The target was poly(3-hydroxyalkanoate) polymerase subunit PhaE.

Target sequence: MGFWDNVNDELKKAVEEGWSAVKENAKIGKLRLRTHTLHKKAEKHFAEIGGIVYESSRVPWENPLSRTEVQKLIEEIRKIEAETDALEKEIAALKQKEKPGTGK

Starting minibinder sequence: MSAEEKVEAELEEALKEVIEEYKRTGDPEAGREELLKRFGAIIAKNAGAVSAESASRMMRRVFARAVIAQ

Predicted complex (target, then binder):
Amino acid sequence: MGFWDNVNDELKKAVEEGWSAVKENAKIGKLRLRTHTLHKKAEKHFAEIGGIVYESSRVPWENPLSRTEVQKLIEEIRKIEAETDALEKEIAALKQKEKPGTGK
Amino acid sequence: MSAEEKVEAELEEALKEVIEEYKRTGDPEAGREELLKRFGAIIAKNAGAVSAESASRMMRRVFARAVIAQ
Repeated sequence: MGFWDNVNDELKKAVEEGWSAVKENAKIGKLRLRTHTLHKKAEKHFAEIGGIVYESSRVPWENPLSRTEVQKLIEEIRKIEAETDALEKEIAALKQKEKPGTGK
Repeated sequence: MSAEEKVEAELEEALKEVIEEYKRTGDPEAGREELLKRFGAIIAKNAGAVSAESASRMMRRVFARAVIAQ
């Protein structure tokens, strides 16, 4: 009667309060990992563009920006930039909510 | 290691596992339900060693450490 009712009440209370804080921090960590992954992907695309441009230097009449593969890589980088901008805004919003008294 | 320290370590390990699963799934409700289940089982297994009040303090310390560690 008393022990298990008390434990159940304290368990629910502690988990409700504690999990709320922990899941917010874990969400920030997940968003940071996604951002890092996207930055690495963009670096790879930039490197691919650089390789194409270097190859094009052997053909003086060729403009590498005219190549469809370069245009596709640039478009992928633009999509990555849009997503990383949105993720950074989401992270900033979560940090405001989480630490209003520690803004130094 | 005291009985309370052992129980608190079990709670902390369970919380770490639930957090890692939450990071994979993005499902906070599943995380909450799994945590209730795991913490309840750990406390039940150690009913002779912990009071409801001491279990509450242990859980709160474990959560506080997890928040700081993130």

The structures and binding effects described here, however plausible, were computed rather than measured.

The first candidate put valine in place of the binder's Ala52. The predicted outcome was no real change in binding, so the starting design remained the baseline, the best design so far. On helix 3, alanine touched target Asn6 and Val7, and valine also reached Phe3 and Glu10, without evident benefit.

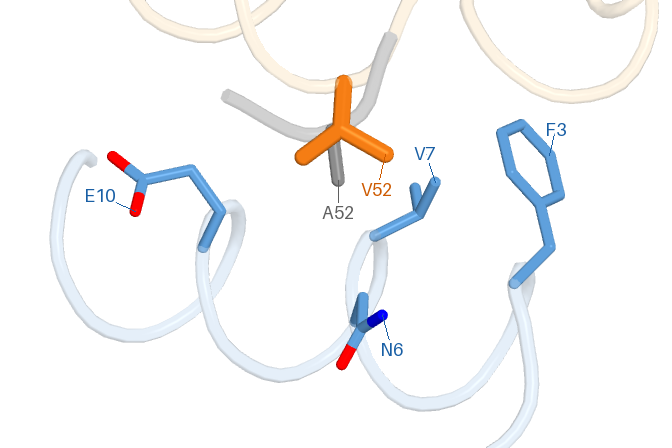
Valine (orange) in place of Ala52 (gray), with target Phe3, Asn6, Val7 and Glu10 (blue). The close-ups each come from a single predicted structure, whose polar contacts are dashed; some don't hold up in repeat predictions, and the text doesn't count them.

Glutamine in place of Lys23, glutamine in place of Gly26 and tryptophan in place of Pro28 made the binder neither tighter nor looser in the prediction. Trp28, on helix 2, kept a backbone hydrogen bond to target Trp19 and lay against target Trp19, Lys23 and Ala26. Binder Tyr22 lost those same partners, suggesting that one ring merely displaced another. Both glutamines only grazed the target.

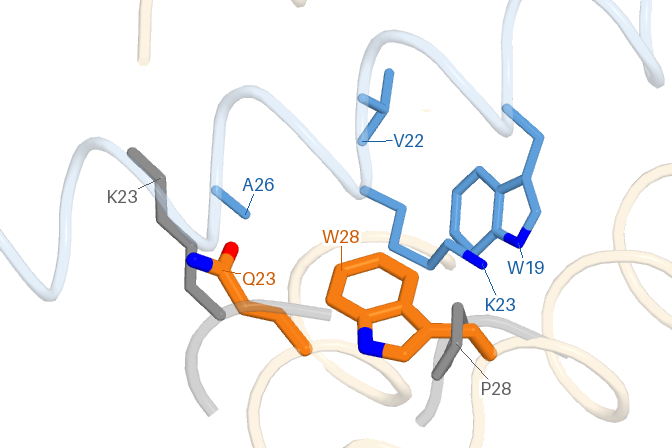
Tryptophan in place of Pro28 and glutamine in place of Lys23, with target Trp19, Lys23 and Ala26.

The binder bearing leucine in place of Val18, glutamate in place of Ala52 and leucine in place of Val67 was predicted to underperform the baseline. Glu52 brought a negative charge near target Glu10, Leu18 had little contact left with target Trp19, and Leu67 kept valine's partners. Repulsion or poorer packing could have been responsible.

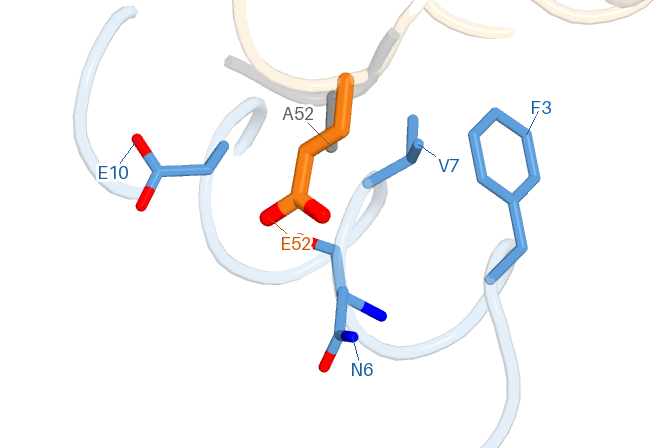
Glutamate in place of Ala52, with target Asn6, Val7 and Glu10.

Methionine in place of Lys23, valine in place of Ala52 and phenylalanine in place of Ser56 were together highly favorable for predicted binding, and this candidate became the baseline. On helix 3, Phe56 traded serine's hydrogen bond to target Glu10 for packing across target Val7, Glu10, Leu11 and Ala14, a mostly nonpolar patch suited to an aromatic ring. Val52 met target Phe3, Trp4 and Val7, while Met23 touched target Lys27 as well as Ala26. The pose shifted, bringing Glu12 and Leu15 of binder helix 1 onto target Leu33, with Glu12 hydrogen bonding to target His36. Valine alone had been neutral, but no single replacement could be credited.

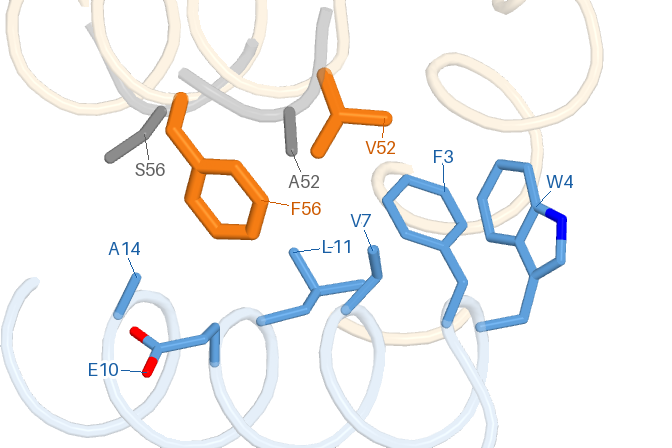
Valine in place of Ala52 and phenylalanine in place of Ser56, with target Phe3, Val7, Leu11 and Ala14, the old binder overlaid on the new pose.

The computed outcome of tryptophan in place of Ile19, leucine in place of Ala66 and arginine in place of Gln70 was a large loss of binding. Ile19 had rested on target Trp19, Val22, Ala26 and Lys30, and Ala66 on target Gly29 and Leu33, while Gln70 had no stable partner. Crowding was possible, but no reliable pose emerged to show the cause.

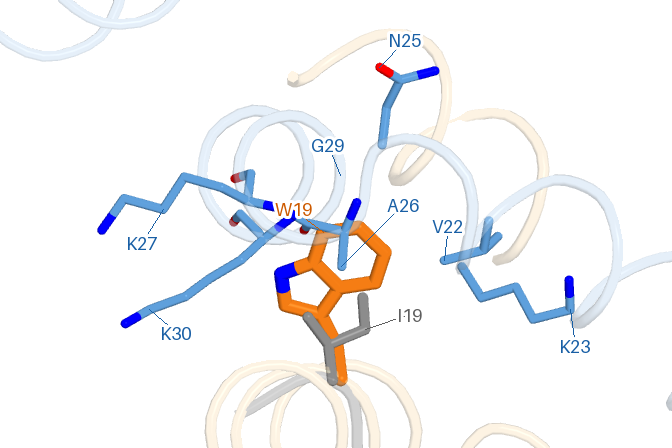
Tryptophan in place of Ile19, overlaid on the baseline pose, with target Val22, Ala26 and Lys30.

Phenylalanine in place of Glu12 was predicted to make the binder much looser than the baseline. Glutamate's packing against target Leu33 and hydrogen bond to His36 disappeared, and the ring found no lasting contact. Binder Leu15 and Lys16 also left target Leu33, and Lys16 lost its hydrogen bond to target Thr37, suggesting that glutamate helped anchor this stretch of helix 1.

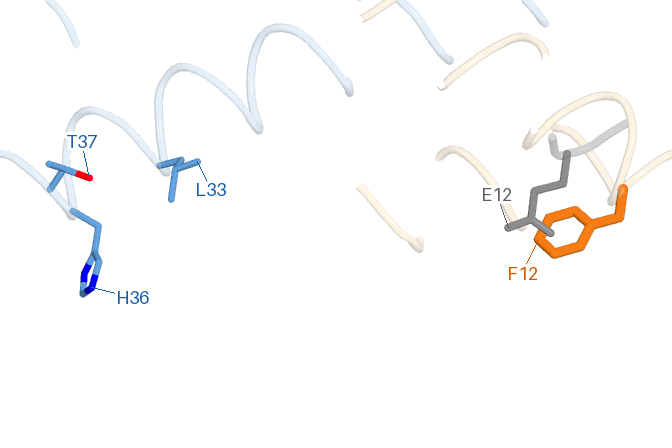
Phenylalanine in place of Glu12, with target Leu33, His36 and Thr37.

The binder bearing aspartate in place of Gln70 performed like the baseline in the modelling. Neither residue engaged the target steadily from the end of the chain, which probably explained the indifference to charge.

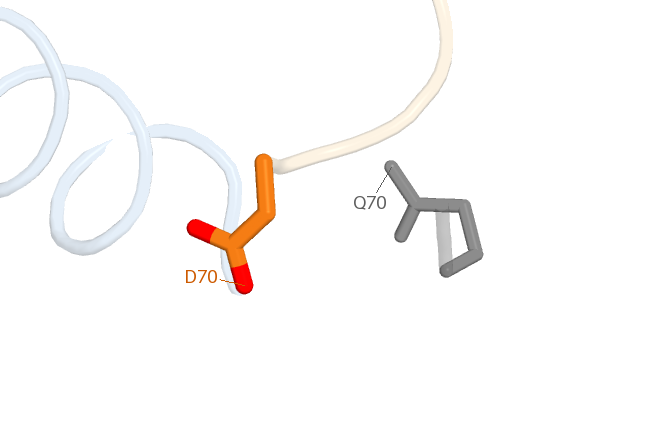
Aspartate in place of Gln70, the old binder overlaid on the new pose.

Asparagine in place of Met23 was strongly unfavorable for predicted binding. Methionine had extended from helix 1 over target Ala26 and Lys27, whereas the shorter, polar asparagine only brushed Ala26 and Lys30. Binder Glu12 and Leu15 also lost their hold around target Leu33, so methionine's nonpolar reach may have helped seat the whole helix.

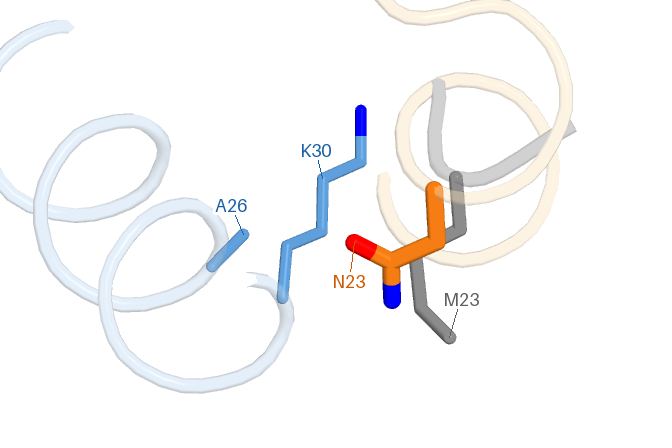
Asparagine in place of Met23, with target Ala26 and Lys30, the old binder overlaid on the new pose.

The modelled outcome of tyrosine in place of Ile19 was a large loss of binding. Tyrosine retained target Val22 and Ala26 but gave up Trp19 and Lys30, and binder Glu12 and Leu15 again separated from target Leu33. The ring probably fitted less well between the helices than compact, branched isoleucine.

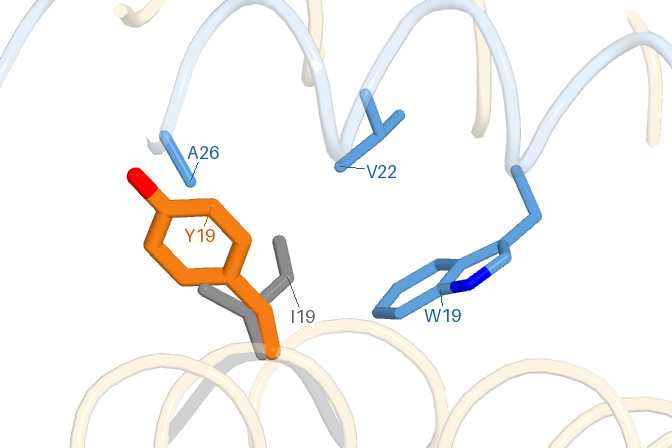
Tyrosine in place of Ile19, with target Trp19, Val22 and Ala26, the old binder overlaid on the new pose.

Arginine in place of Glu12, leucine in place of Ile19 and tyrosine in place of Phe56 gave a binder predicted to be far looser. Arg12 lost target Leu33 and His36, Leu19 lost target Ala26 and Lys30, and Tyr56 lost target Val7 and Leu11. The pose shifted and recovered some contacts of the starting design. With all three sites disturbed, their shares of the loss could not be separated.

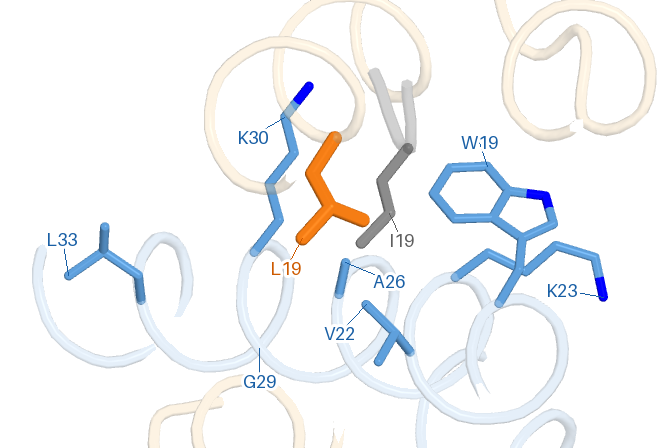
Leucine in place of Ile19, with target Trp19, Val22, Ala26 and Lys30.

The binder bearing only tryptophan in place of Ile19 was computed to underperform the baseline by a wide margin. The ring kept target Trp19, Val22 and Ala26 and exchanged Lys30 for Lys23, but binder Glu12 and Leu15 came away from target Leu33. As with tyrosine, bulk here appeared to unseat helix 1.

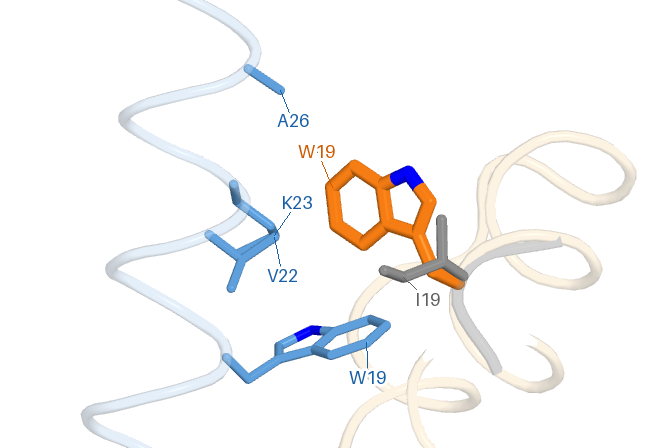
Tryptophan in place of Ile19, with target Trp19, Val22, Lys23 and Ala26, the old binder overlaid on the new pose.

Leucine in place of Ala66, on its own, was very unfavorable for modelled binding. On helix 3, it kept alanine's contacts with target Gly29 and Leu33, adding Val22 and a backbone hydrogen bond to target Arg32. However, binder Leu15, Lys16 and Arg65 lost contacts with target Trp19, Thr37 and Leu33, respectively. Alanine facing glycine lets helices approach closely, and leucine may have disturbed that fit.

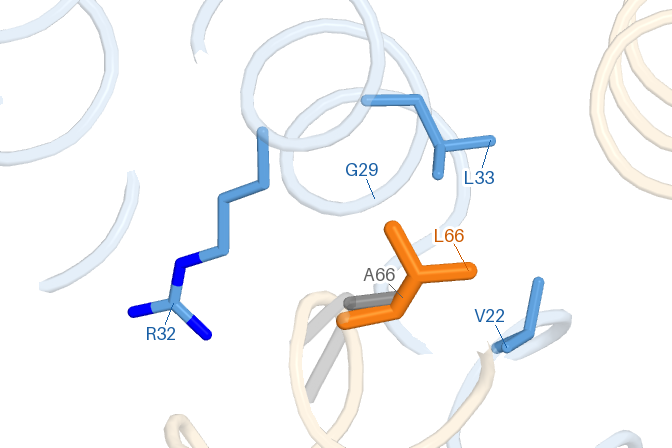
Leucine in place of Ala66, with target Val22, Gly29, Arg32 and Leu33.

The predicted outcome of tyrosine in place of Phe63 was essentially unchanged binding. Phenylalanine, on helix 3, had covered target Val15, Gly18 and Val22. Tyrosine stayed over Gly18 and hydrogen bonded to the backbone of target Ala14, perhaps offsetting the lost valine contacts. The baseline kept phenylalanine.

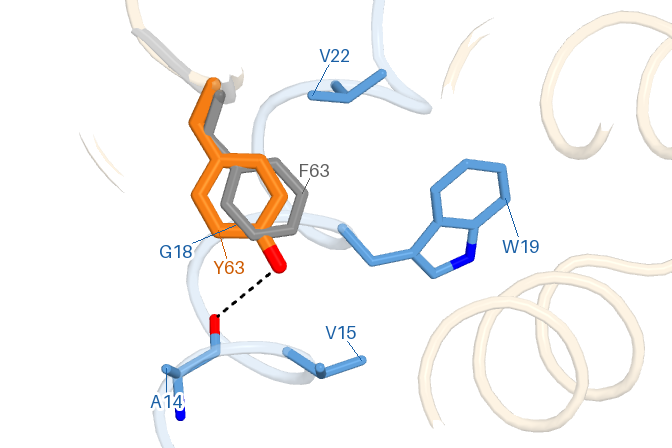
Tyrosine in place of Phe63, with target Ala14, Val15, Gly18 and Val22.

Arginine in place of Glu20 made the modelled binder much looser. Glutamate had formed a salt bridge from helix 1 to target Lys30, whereas arginine made no persistent contact, and binder Glu12 and Leu15 lost target Leu33. Reversing the charge opposite a lysine presumably removed an attraction that held the helix in position.

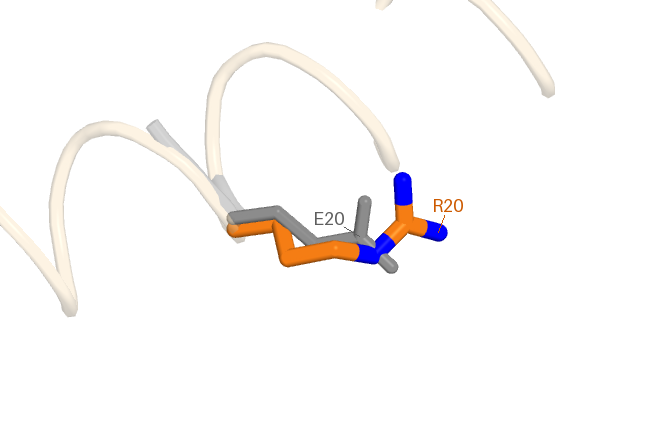
Arginine in place of Glu20, the old binder overlaid on the new pose.

The binder bearing leucine in place of Ala55 was predicted to outperform the baseline, and the replacement was carried forward. Neither residue at this helix 3 site touched the target consistently. Elsewhere, binder Ile43 gained target Leu11 and binder Val52 lost target Trp4. Leucine may have adjusted the binder's own packing, but the contacts did not clearly explain the gain.

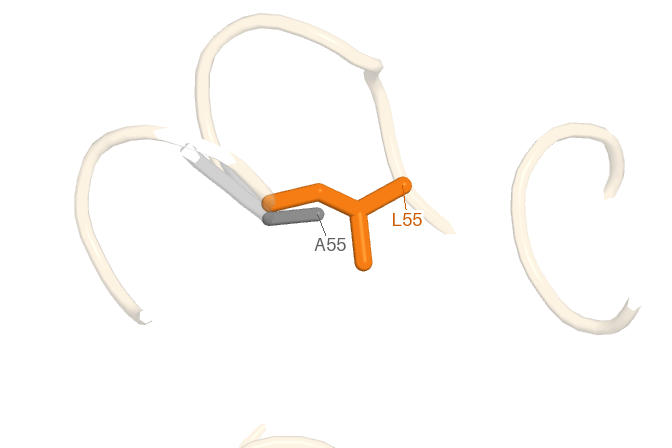
Leucine in place of Ala55, with no target residue near enough to draw.

Lysine in place of the binder's Arg32 was neutral for predicted binding and was not retained. It preserved the contact from helix 2 to target Trp19 and added a salt bridge to target Glu16. Such pairs can yield little when water competes for the charges.

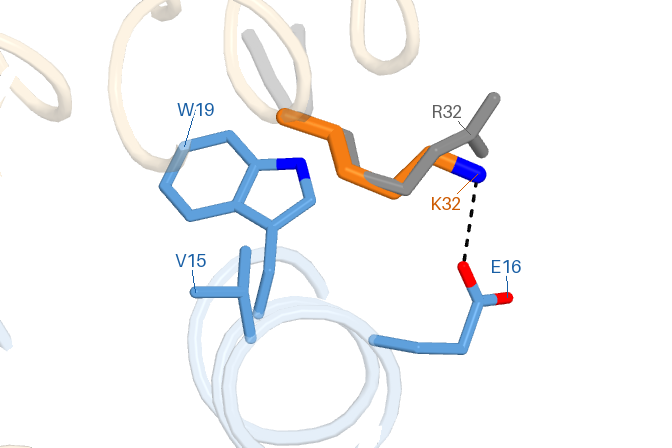
Lysine in place of Arg32, with target Val15, Glu16 and Trp19.

The computed outcome of isoleucine in place of Met23, tyrosine in place of Leu35 and alanine in place of Leu36 was a severe loss of binding. Met23 had touched target Ala26 and Lys27, and the two helix 2 leucines had together covered target Leu11, Lys12, Val15 and Trp19. Reshaping this nonpolar surface may have spoiled the fit, but without a dependable pose the cause remained uncertain.

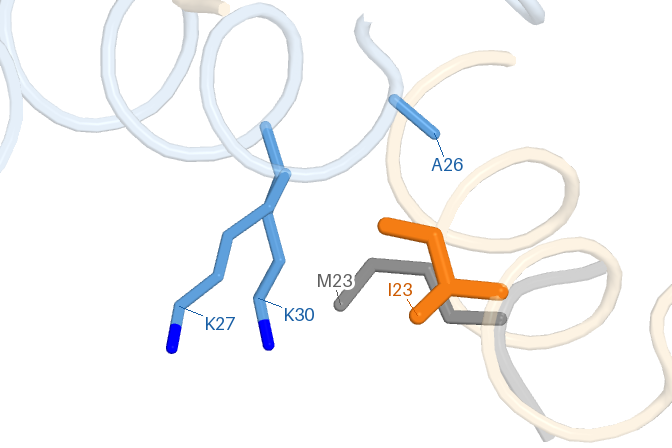
Isoleucine in place of Met23, overlaid on the baseline pose, with target Ala26, Lys27 and Lys30.

Leucine in place of Phe63, tyrosine in place of Arg65 and leucine in place of Ala66 were predicted to loosen binding greatly. Leu63 touched only target Ala14, abandoning Val15, Gly18 and Val22. Tyr65 lost arginine's hydrogen bond to target His36, and both it and Leu66 lost target Leu33. New salt bridges from binder Glu8 and Glu12 to target Lys40 evidently did not compensate. Leu66 had been harmful alone, although its share here was unknown.

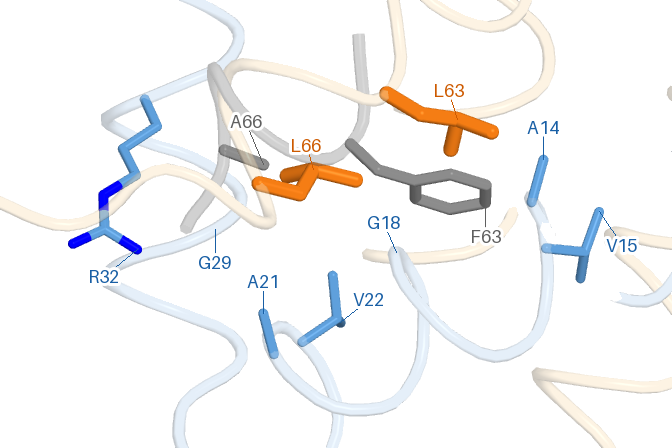
Leucines in place of Phe63 and Ala66, with target Ala14, Gly18, Val22 and Gly29.

The best design overall carried Met23, Val52, Leu55 and Phe56. It was predicted to bind far better than the starting design, through a confidently modelled interface.

Final sequence: MSAEEKVEAELEEALKEVIEEYMRTGDPEAGREELLKRFGAIIAKNAGAVSVESLFRMMRRVFARAVIAQ

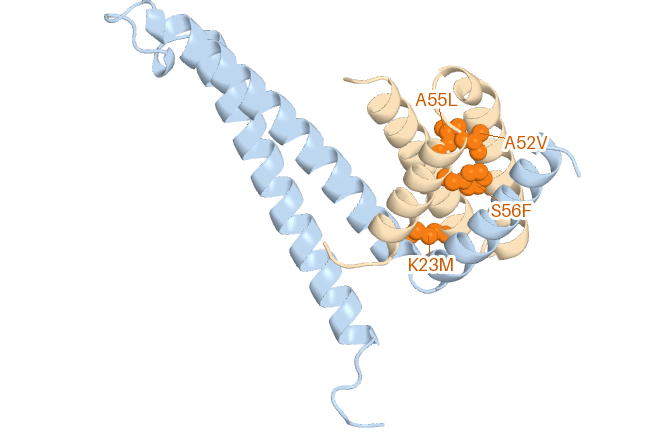
The final complex, with the target pale blue, the binder pale orange and side chains differing from the start as orange spheres.

The predictions favored a binder that covered the target's nonpolar face from Phe3 to Val22 while holding helix 1 against the stretch from target Ala26 to Thr37. Binder Leu35, Leu36, Val52, Phe56 and Phe63 supplied the hydrophobic cover, with tyrosine tolerated at 63 and Leu55 apparently helping indirectly. On helix 1, the preferred residues were a hydrogen-bonding glutamate at 12, a compact isoleucine at 19, a negative charge at 20 and a long nonpolar side chain at 23. The predictions argued against aromatic rings at binder positions 12 and 19, a positive charge at 20, a short polar residue at 23 and added bulk at 66. Extra local contacts were generally a poor trade when helix 1 lost its grip around target Leu33, His36 and Thr37.